Scientist: How does a small helical binder hold a helix whose exposed face is largely greasy, with charged side chains along its edges? That is the problem posed by our target, a CsbD family protein from Ancylobacter.

The target sequence is: MATEQFQANFRIVSGVAKEFWGRIAGDGLLAASGRVEQLAGEAALACVRARVRSVPRDLPPTGA

The starting minibinder is: SLRRLGARAYRKMMRLLREGKKSLAEIAIEVGEELLREIPPSRRANREAIEEMIRLARSGSSPEEIFIKAAEYLEYKRLNA

Here is the predicted structure of the unmutated complex.
């Protein structure tokens, strides 16, 4: 749980920074790779949050 | 070359993040200062963007904001150079 959230946030932050370093260096491939990593980390974080928020829309919440 | 410096900056940042002993702001400052020692003074826009990144990091900006705003600053300086 905490490890999964940490990994997702790590990927987002590293992706943002990778994009910046690519833009500094004039390296479009590095920058694009950073953008991809950022998006992947955001998707992973969304998945983690969906698992924590496991309340079915058409079913009662898992109470126990 | 600048490409090598960019890749090195990224790898150093990742190493320091994995160590888990420093905040992203502290890492941005450390990596940024290293780059400023190596990027030629003639690359003013690049250097100014790194300096802005360091300023944002010291001012307590969020980790994402540090790099996003520094990248916006780089584009602004390049367009107005």

Colleague: It has to cover the nonpolar surface without stranding charges away from water. Every structure and effect here is predicted by a model, with no lab measurement behind it.

Scientist: Binder Asn46, in helix 3, hydrogen-bonds to the backbone of target Ile24. Is N46E deleterious to binding?

Colleague: No, it is predicted to be advantageous, and becomes the working design. Glu46 lies against Ile24 instead, and binder Ile50 gains contact with target Trp21. The longer side chain may cover Ile24 better.

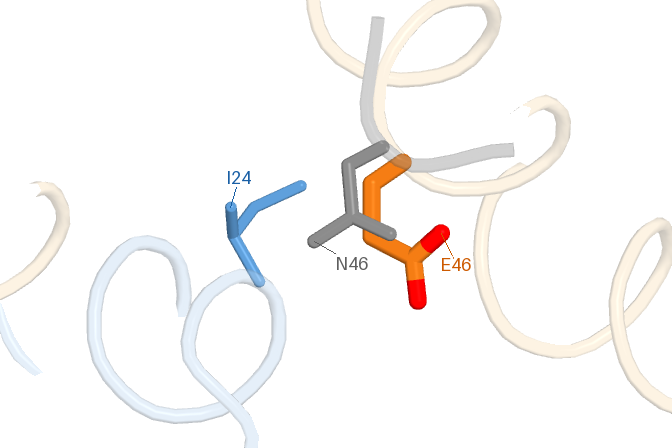
N46E beside target Ile24, with the old side chain gray, the new one orange and target residues blue. Dashes in these pictures mark polar contacts in a single prediction; the description keeps to bonds found in a majority of the models.

Scientist: Binder Lys21 sits in a loop with no lasting target contact. Would K21R be preferred over the working design?

Colleague: No, neither is predicted to bind better, so Lys21 stays. Arginine also makes no lasting contact and keeps the charge, so presumably the target sees little difference.

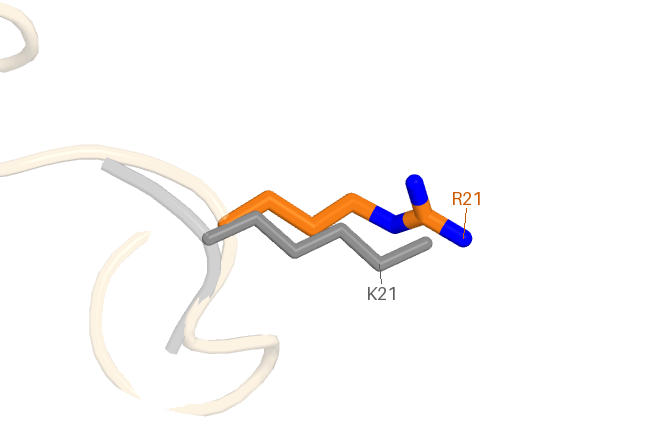
K21R, with no target residue near enough to draw.

Scientist: Binder Ile50, in helix 3, rests against target Trp21 and Ile24. Evaluate the effect of I50A on affinity.

Colleague: Predicted affinity drops sharply, and the model cannot place the binder reliably. A lone methyl probably leaves a hollow between those nonpolar side chains. Ile50 stays.

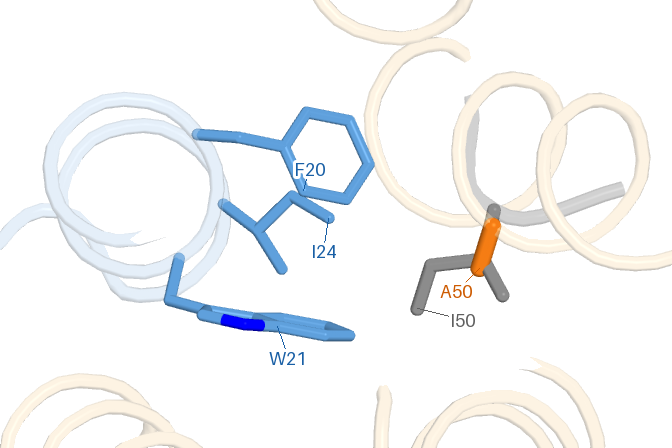
I50A with target Phe20, Trp21 and Ile24.

Scientist: Binder Tyr10, in helix 1, touches target Lys18 and Trp21. I propose that Y10L would impair recognition. True?

Colleague: True, modelled recognition is impaired, so we keep tyrosine. Leucine still meets Lys18 but loses Trp21, suggesting that the broad ring is needed to span both.

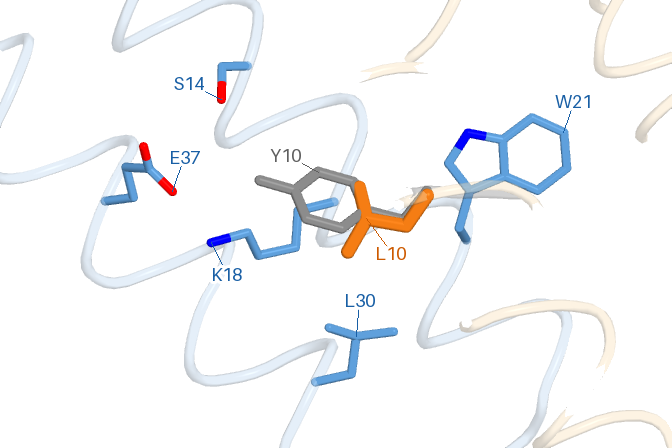
Y10L with nearby target residues, including Lys18 and Trp21.

Scientist: Binder Leu2, in helix 1, contacts target Ala25, while binder Ala71, in helix 4, only grazes target Phe20 and Arg23. Can you tell me whether L2I with A71L damages the interface?

Colleague: No, predicted binding benefits greatly, and both enter the working design. Ile2 keeps Ala25, while Leu71 settles against target Glu19, Phe20 and Arg23. Binder Ile50 shifts from target Trp21 to Phe20, and binder Met14 leaves target Ser14. Leucine plausibly fills spare room, but this design cannot divide the credit between the changes.

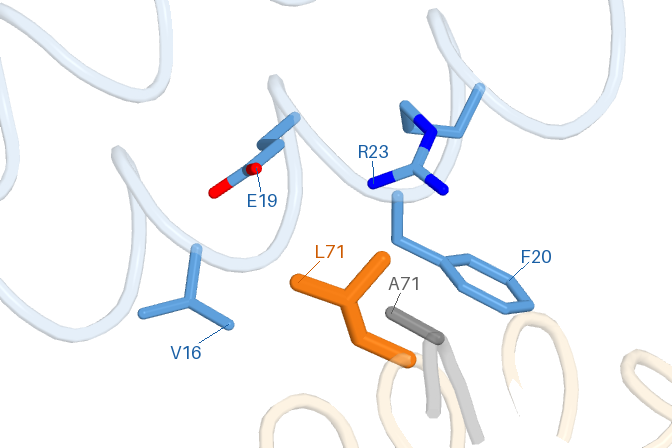
A71L with target Val16, Glu19, Phe20 and Arg23.

Scientist: Binder Val31, in helix 2, touches target Trp21. Before I put V31M on the order sheet, does it hurt binding?

Colleague: Yes, computed binding suffers, so Val31 stays. Methionine still touches Trp21, so the contacts don't explain the loss. Perhaps the longer chain fits less comfortably.

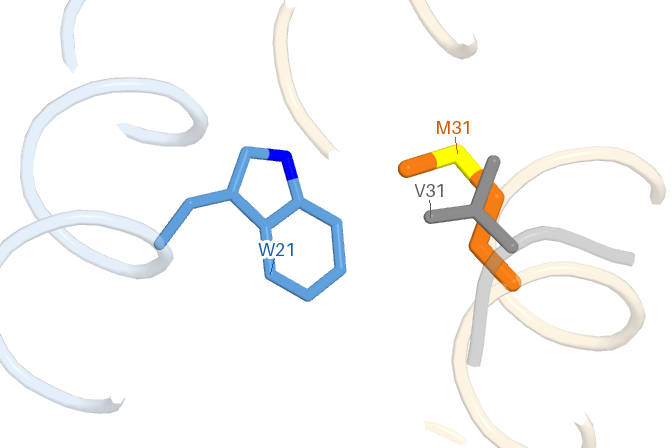
V31M beside target Trp21.

Scientist: Binder Ala9, in helix 1, also meets target Trp21. Is A9V deleterious?

Colleague: Yes, severely so in the prediction, which finds no dependable arrangement of the complex. Valine may crowd the tryptophan, and its branching is less favorable in a helix. We keep alanine.

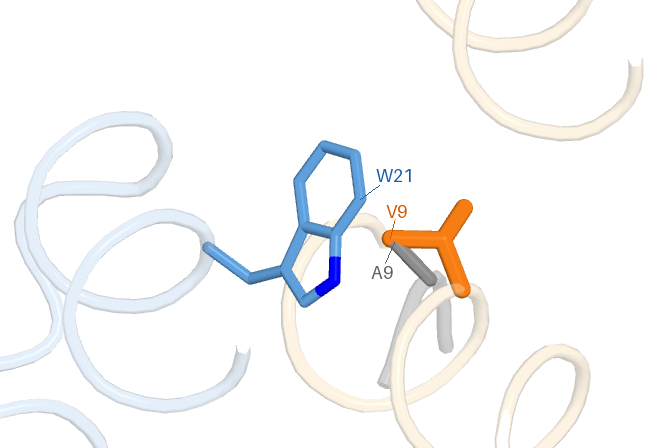
A9V beside target Trp21.

Scientist: Binder Glu46 lies against target Ile24. Would E46D be preferred?

Colleague: No, the working design is predicted to bind far better and stands. Aspartate still touches Ile24. Binder Leu74 gains target Phe20, and binder Arg3 loses its salt bridge to target Asp27. Glutamate outdoes both asparagine and aspartate, so length probably matters: it can offer Ile24 more hydrocarbon while holding its charge farther out.

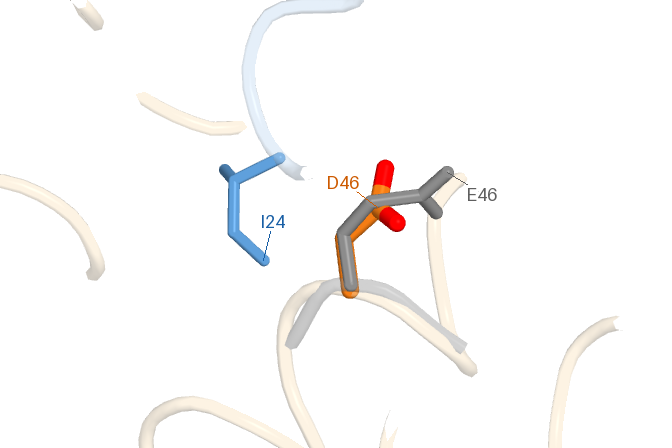
E46D beside target Ile24.

Scientist: Binder Phe67, in helix 4, contacts target Val16, Ala17, Phe20 and Trp21. What does F67R do to affinity?

Colleague: Expected affinity falls steeply, with no trustworthy placement of the binder. The change probably forces a charge into the greasy center while removing the ring that fills it. Phe67 stays.

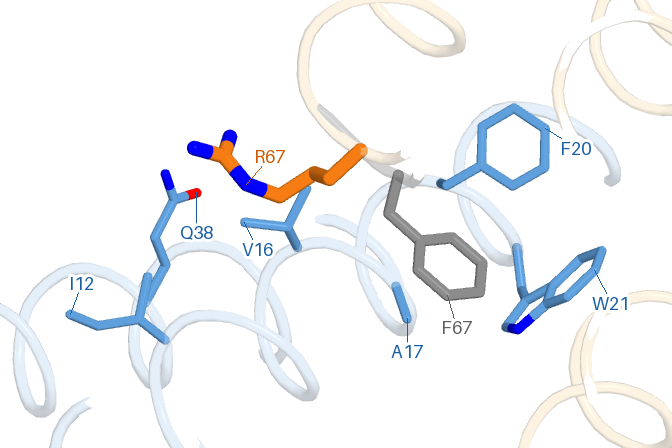
F67R laid onto the earlier design's pose, with target residues including Val16, Ala17, Phe20 and Trp21.

Scientist: Binder Arg3, in helix 1, leans on target Asp27 and forms a salt bridge with it. R3N would impair recognition: true?

Colleague: Not true, predicted recognition stays about steady, and we retain Arg3. Asparagine merely brushes target Ala25, Gly26 and Asp27. The salt bridge apparently adds little, perhaps because water competes for charges at this edge.

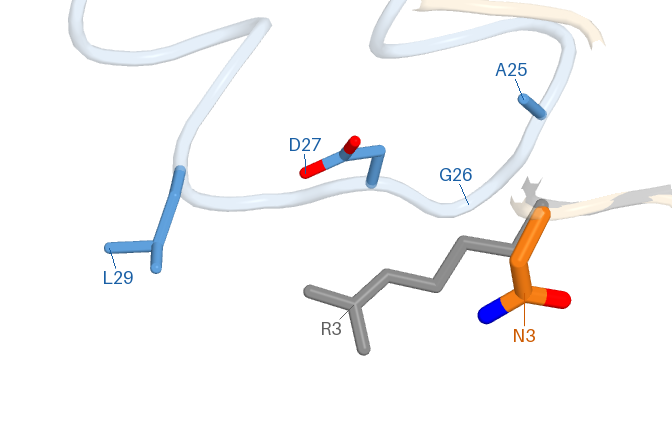
R3N with target Ala25, Gly26, Asp27 and Leu29.

Scientist: Binder Met14, in helix 1, rests on target Phe10. Does M14D damage the interface?

Colleague: Yes, binding likely suffers according to the model, so Met14 stays. Aspartate keeps no regular target contact. A short, charged side chain is presumably poor cover for an aromatic ring.

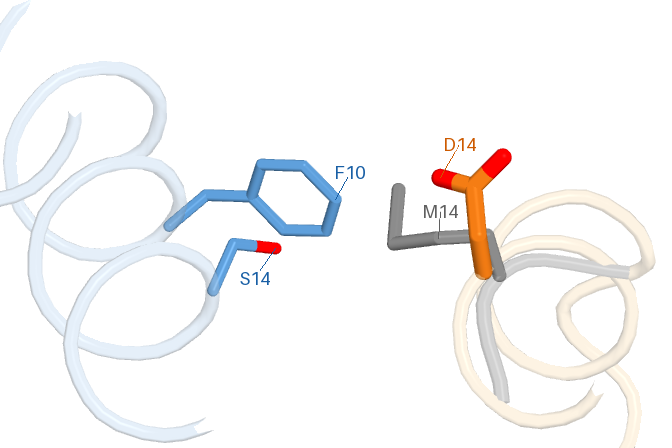
M14D with target Phe10 and Ser14.

Scientist: Binder Glu64, in helix 4, just skims target Val13. Before I order E64Y, does it hurt binding?

Colleague: No, it is predicted to help, and joins the working design. Tyr64 lies against target Ile12 and Val16, probably extending the nonpolar interface. The gain comes even though binder Arg3 loses its salt bridge to target Asp27.

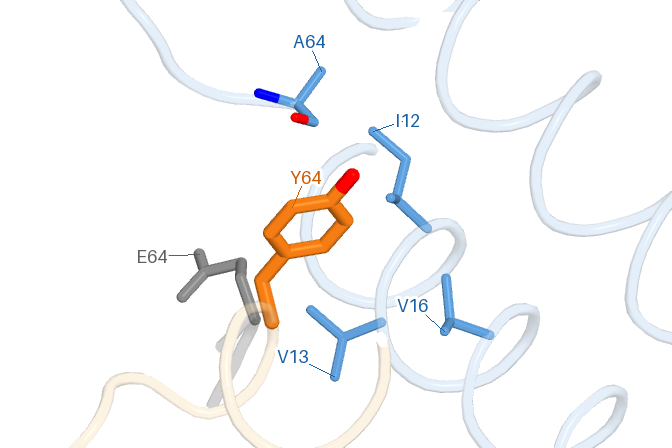
E64Y with target residues including Ile12, Val13 and Val16.

Scientist: Back to binder Ala9, against target Trp21. Is A9M deleterious?

Colleague: Yes, it is predicted to be, so alanine remains. Methionine touches Trp21, but binder Ile50 loses target Phe20. Both valine and methionine fare worse than alanine, which suggests tight space, though a flexible chain may adapt better than a branched one.

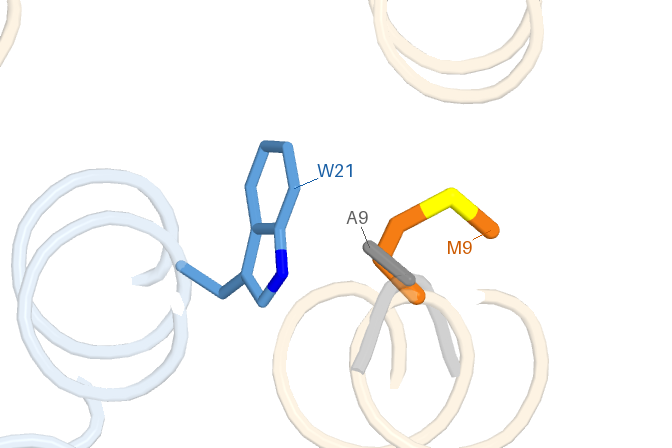
A9M beside target Trp21.

Scientist: Binder Met53, in helix 3, contacts target Phe20 and Trp21, and binder Leu71 contacts target Glu19, Phe20 and Arg23. Would M53F with L71A be preferred?

Colleague: No, the working design has much better predicted binding, and neither change is kept. Phe53 meets the same rings, while Ala71 hardly reaches Phe20 and Arg23. Binder Ala49 and Ile50 lose target Phe20. Binder Tyr10 picks up target Ser14 and Ala17, as binder Met13 loses Ala17. Either change could be responsible.

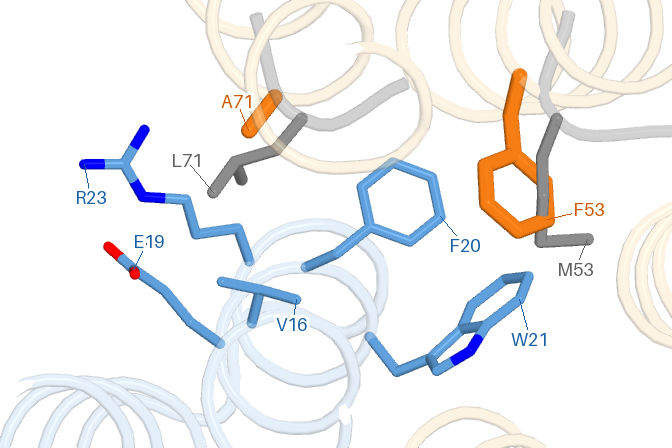
M53F and L71A with target Val16, Glu19, Phe20, Trp21 and Arg23.

Scientist: Then evaluate M53F alone, replacing that methionine against target Phe20 and Trp21.

Colleague: Predicted affinity again decreases greatly, so this change suffices for a large loss and Met53 stays. Phenylalanine touches both rings, but binder Ala49 loses target Phe20, binder Leu17 loses target Phe10, and binder Met13 trades target Ala17 for Trp21. Binder Tyr10 again gains Ala17 and a hydrogen bond to target Ser14. A rigid ring seems to disturb a fit that pliable methionine accommodates.

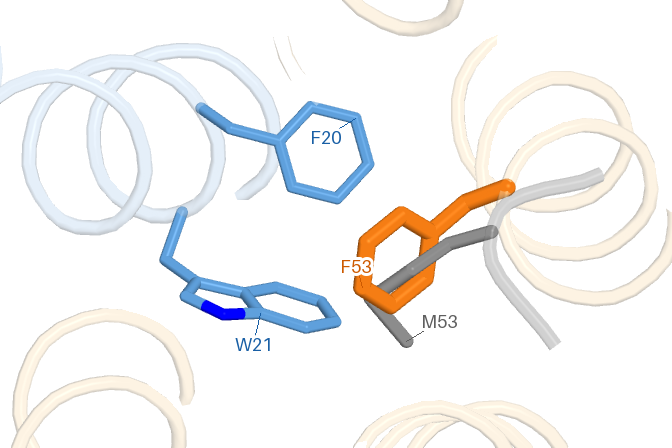
M53F with target Phe20 and Trp21.

Scientist: Binder Arg3 now touches target Asp27 and hydrogen-bonds to the backbone of target Gly26, while binder Ala9 meets target Trp21. R3K with A9W would impair recognition: true?

Colleague: True, modelled recognition is badly impaired, and both are dropped. Lys3 touches Gly26 and Asp27 without the hydrogen bond, Trp9 has no stable target contact, and binder Ile50 loses target Phe20. Earlier designs make the bulky tryptophan the likelier cause, but it isn't isolated here.

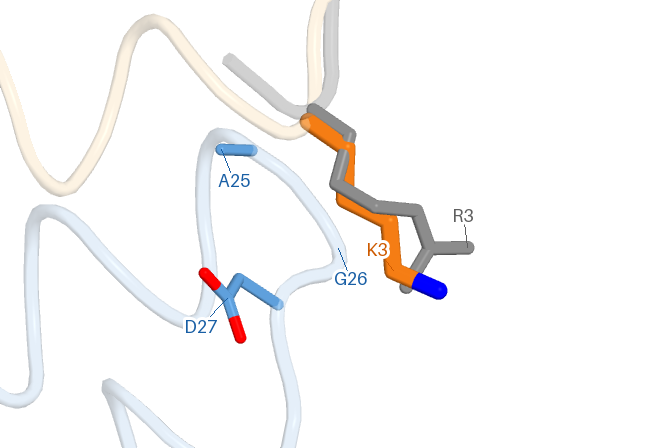
R3K with target Ala25, Gly26 and Asp27.

Scientist: Binder Met13, in helix 1, covers target Ala17. Does M13T damage the interface?

Colleague: Yes, computed binding suffers heavily, so we keep methionine. Threonine hydrogen-bonds to target Trp21 instead, while binder Leu24 gains target Val13 and binder Ile50 gains Trp21. These apparently cannot make up for losing the long nonpolar side chain over Ala17.

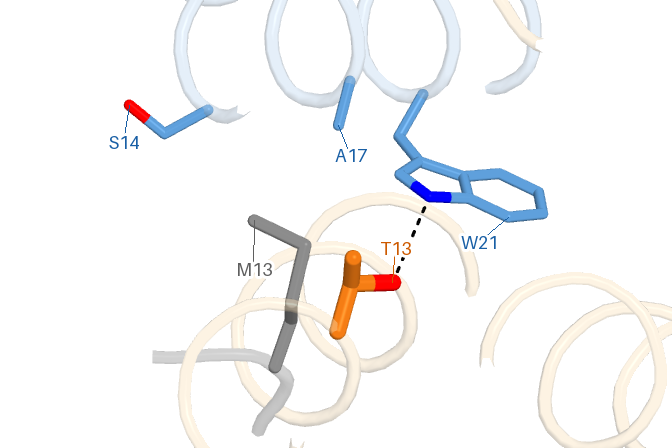
M13T with target Ser14, Ala17 and Trp21.

Scientist: Which design comes out best overall?

Colleague: The one carrying L2I, N46E, E64Y and A71L. It is predicted to bind far better than the start, with a confidently modelled interface.

Its sequence is: SIRRLGARAYRKMMRLLREGKKSLAEIAIEVGEELLREIPPSRRAEREAIEEMIRLARSGSSPYEIFIKALEYLEYKRLNA

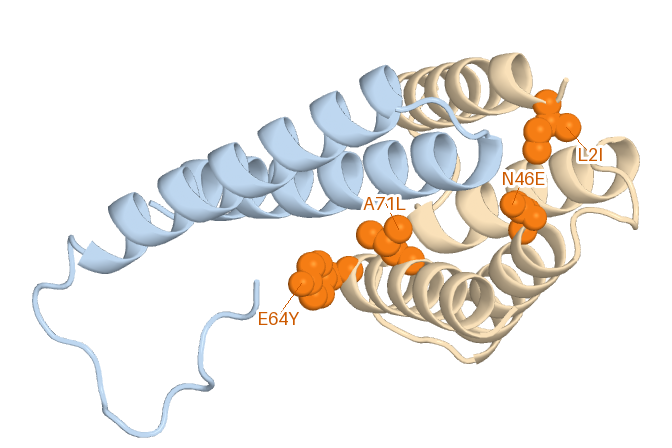
The final complex, with the target pale blue, the binder pale orange and the side chains that differ from the start as orange spheres.

Scientist: So what does this target want from a binder?

Colleague: The predictions favor close nonpolar cover around target Phe20, Trp21 and Ile24. On the binder, that means aromatic Phe67 and Tyr10, a substantial aliphatic side chain at Ile50, flexible Met53, and compact Ala9 and Val31. Binder Met13 and Met14 continue that cover over target Ala17 and Phe10.

Toward the edges, they favor binder Tyr64 against target Ile12 and Val16, the length of binder Glu46 beside target Ile24, and binder Ile2 and Leu71 taken as a pair. Binder Glu75 and Arg78 engage target Arg23, though no design tests them, while the salt bridge from binder Arg3 looks dispensable.

They argue against adding bulk at binder positions 9, 31 and 53, shortening the side chains at 13, 46 and 50, removing the ring at 10, or placing charge at 14 or 67.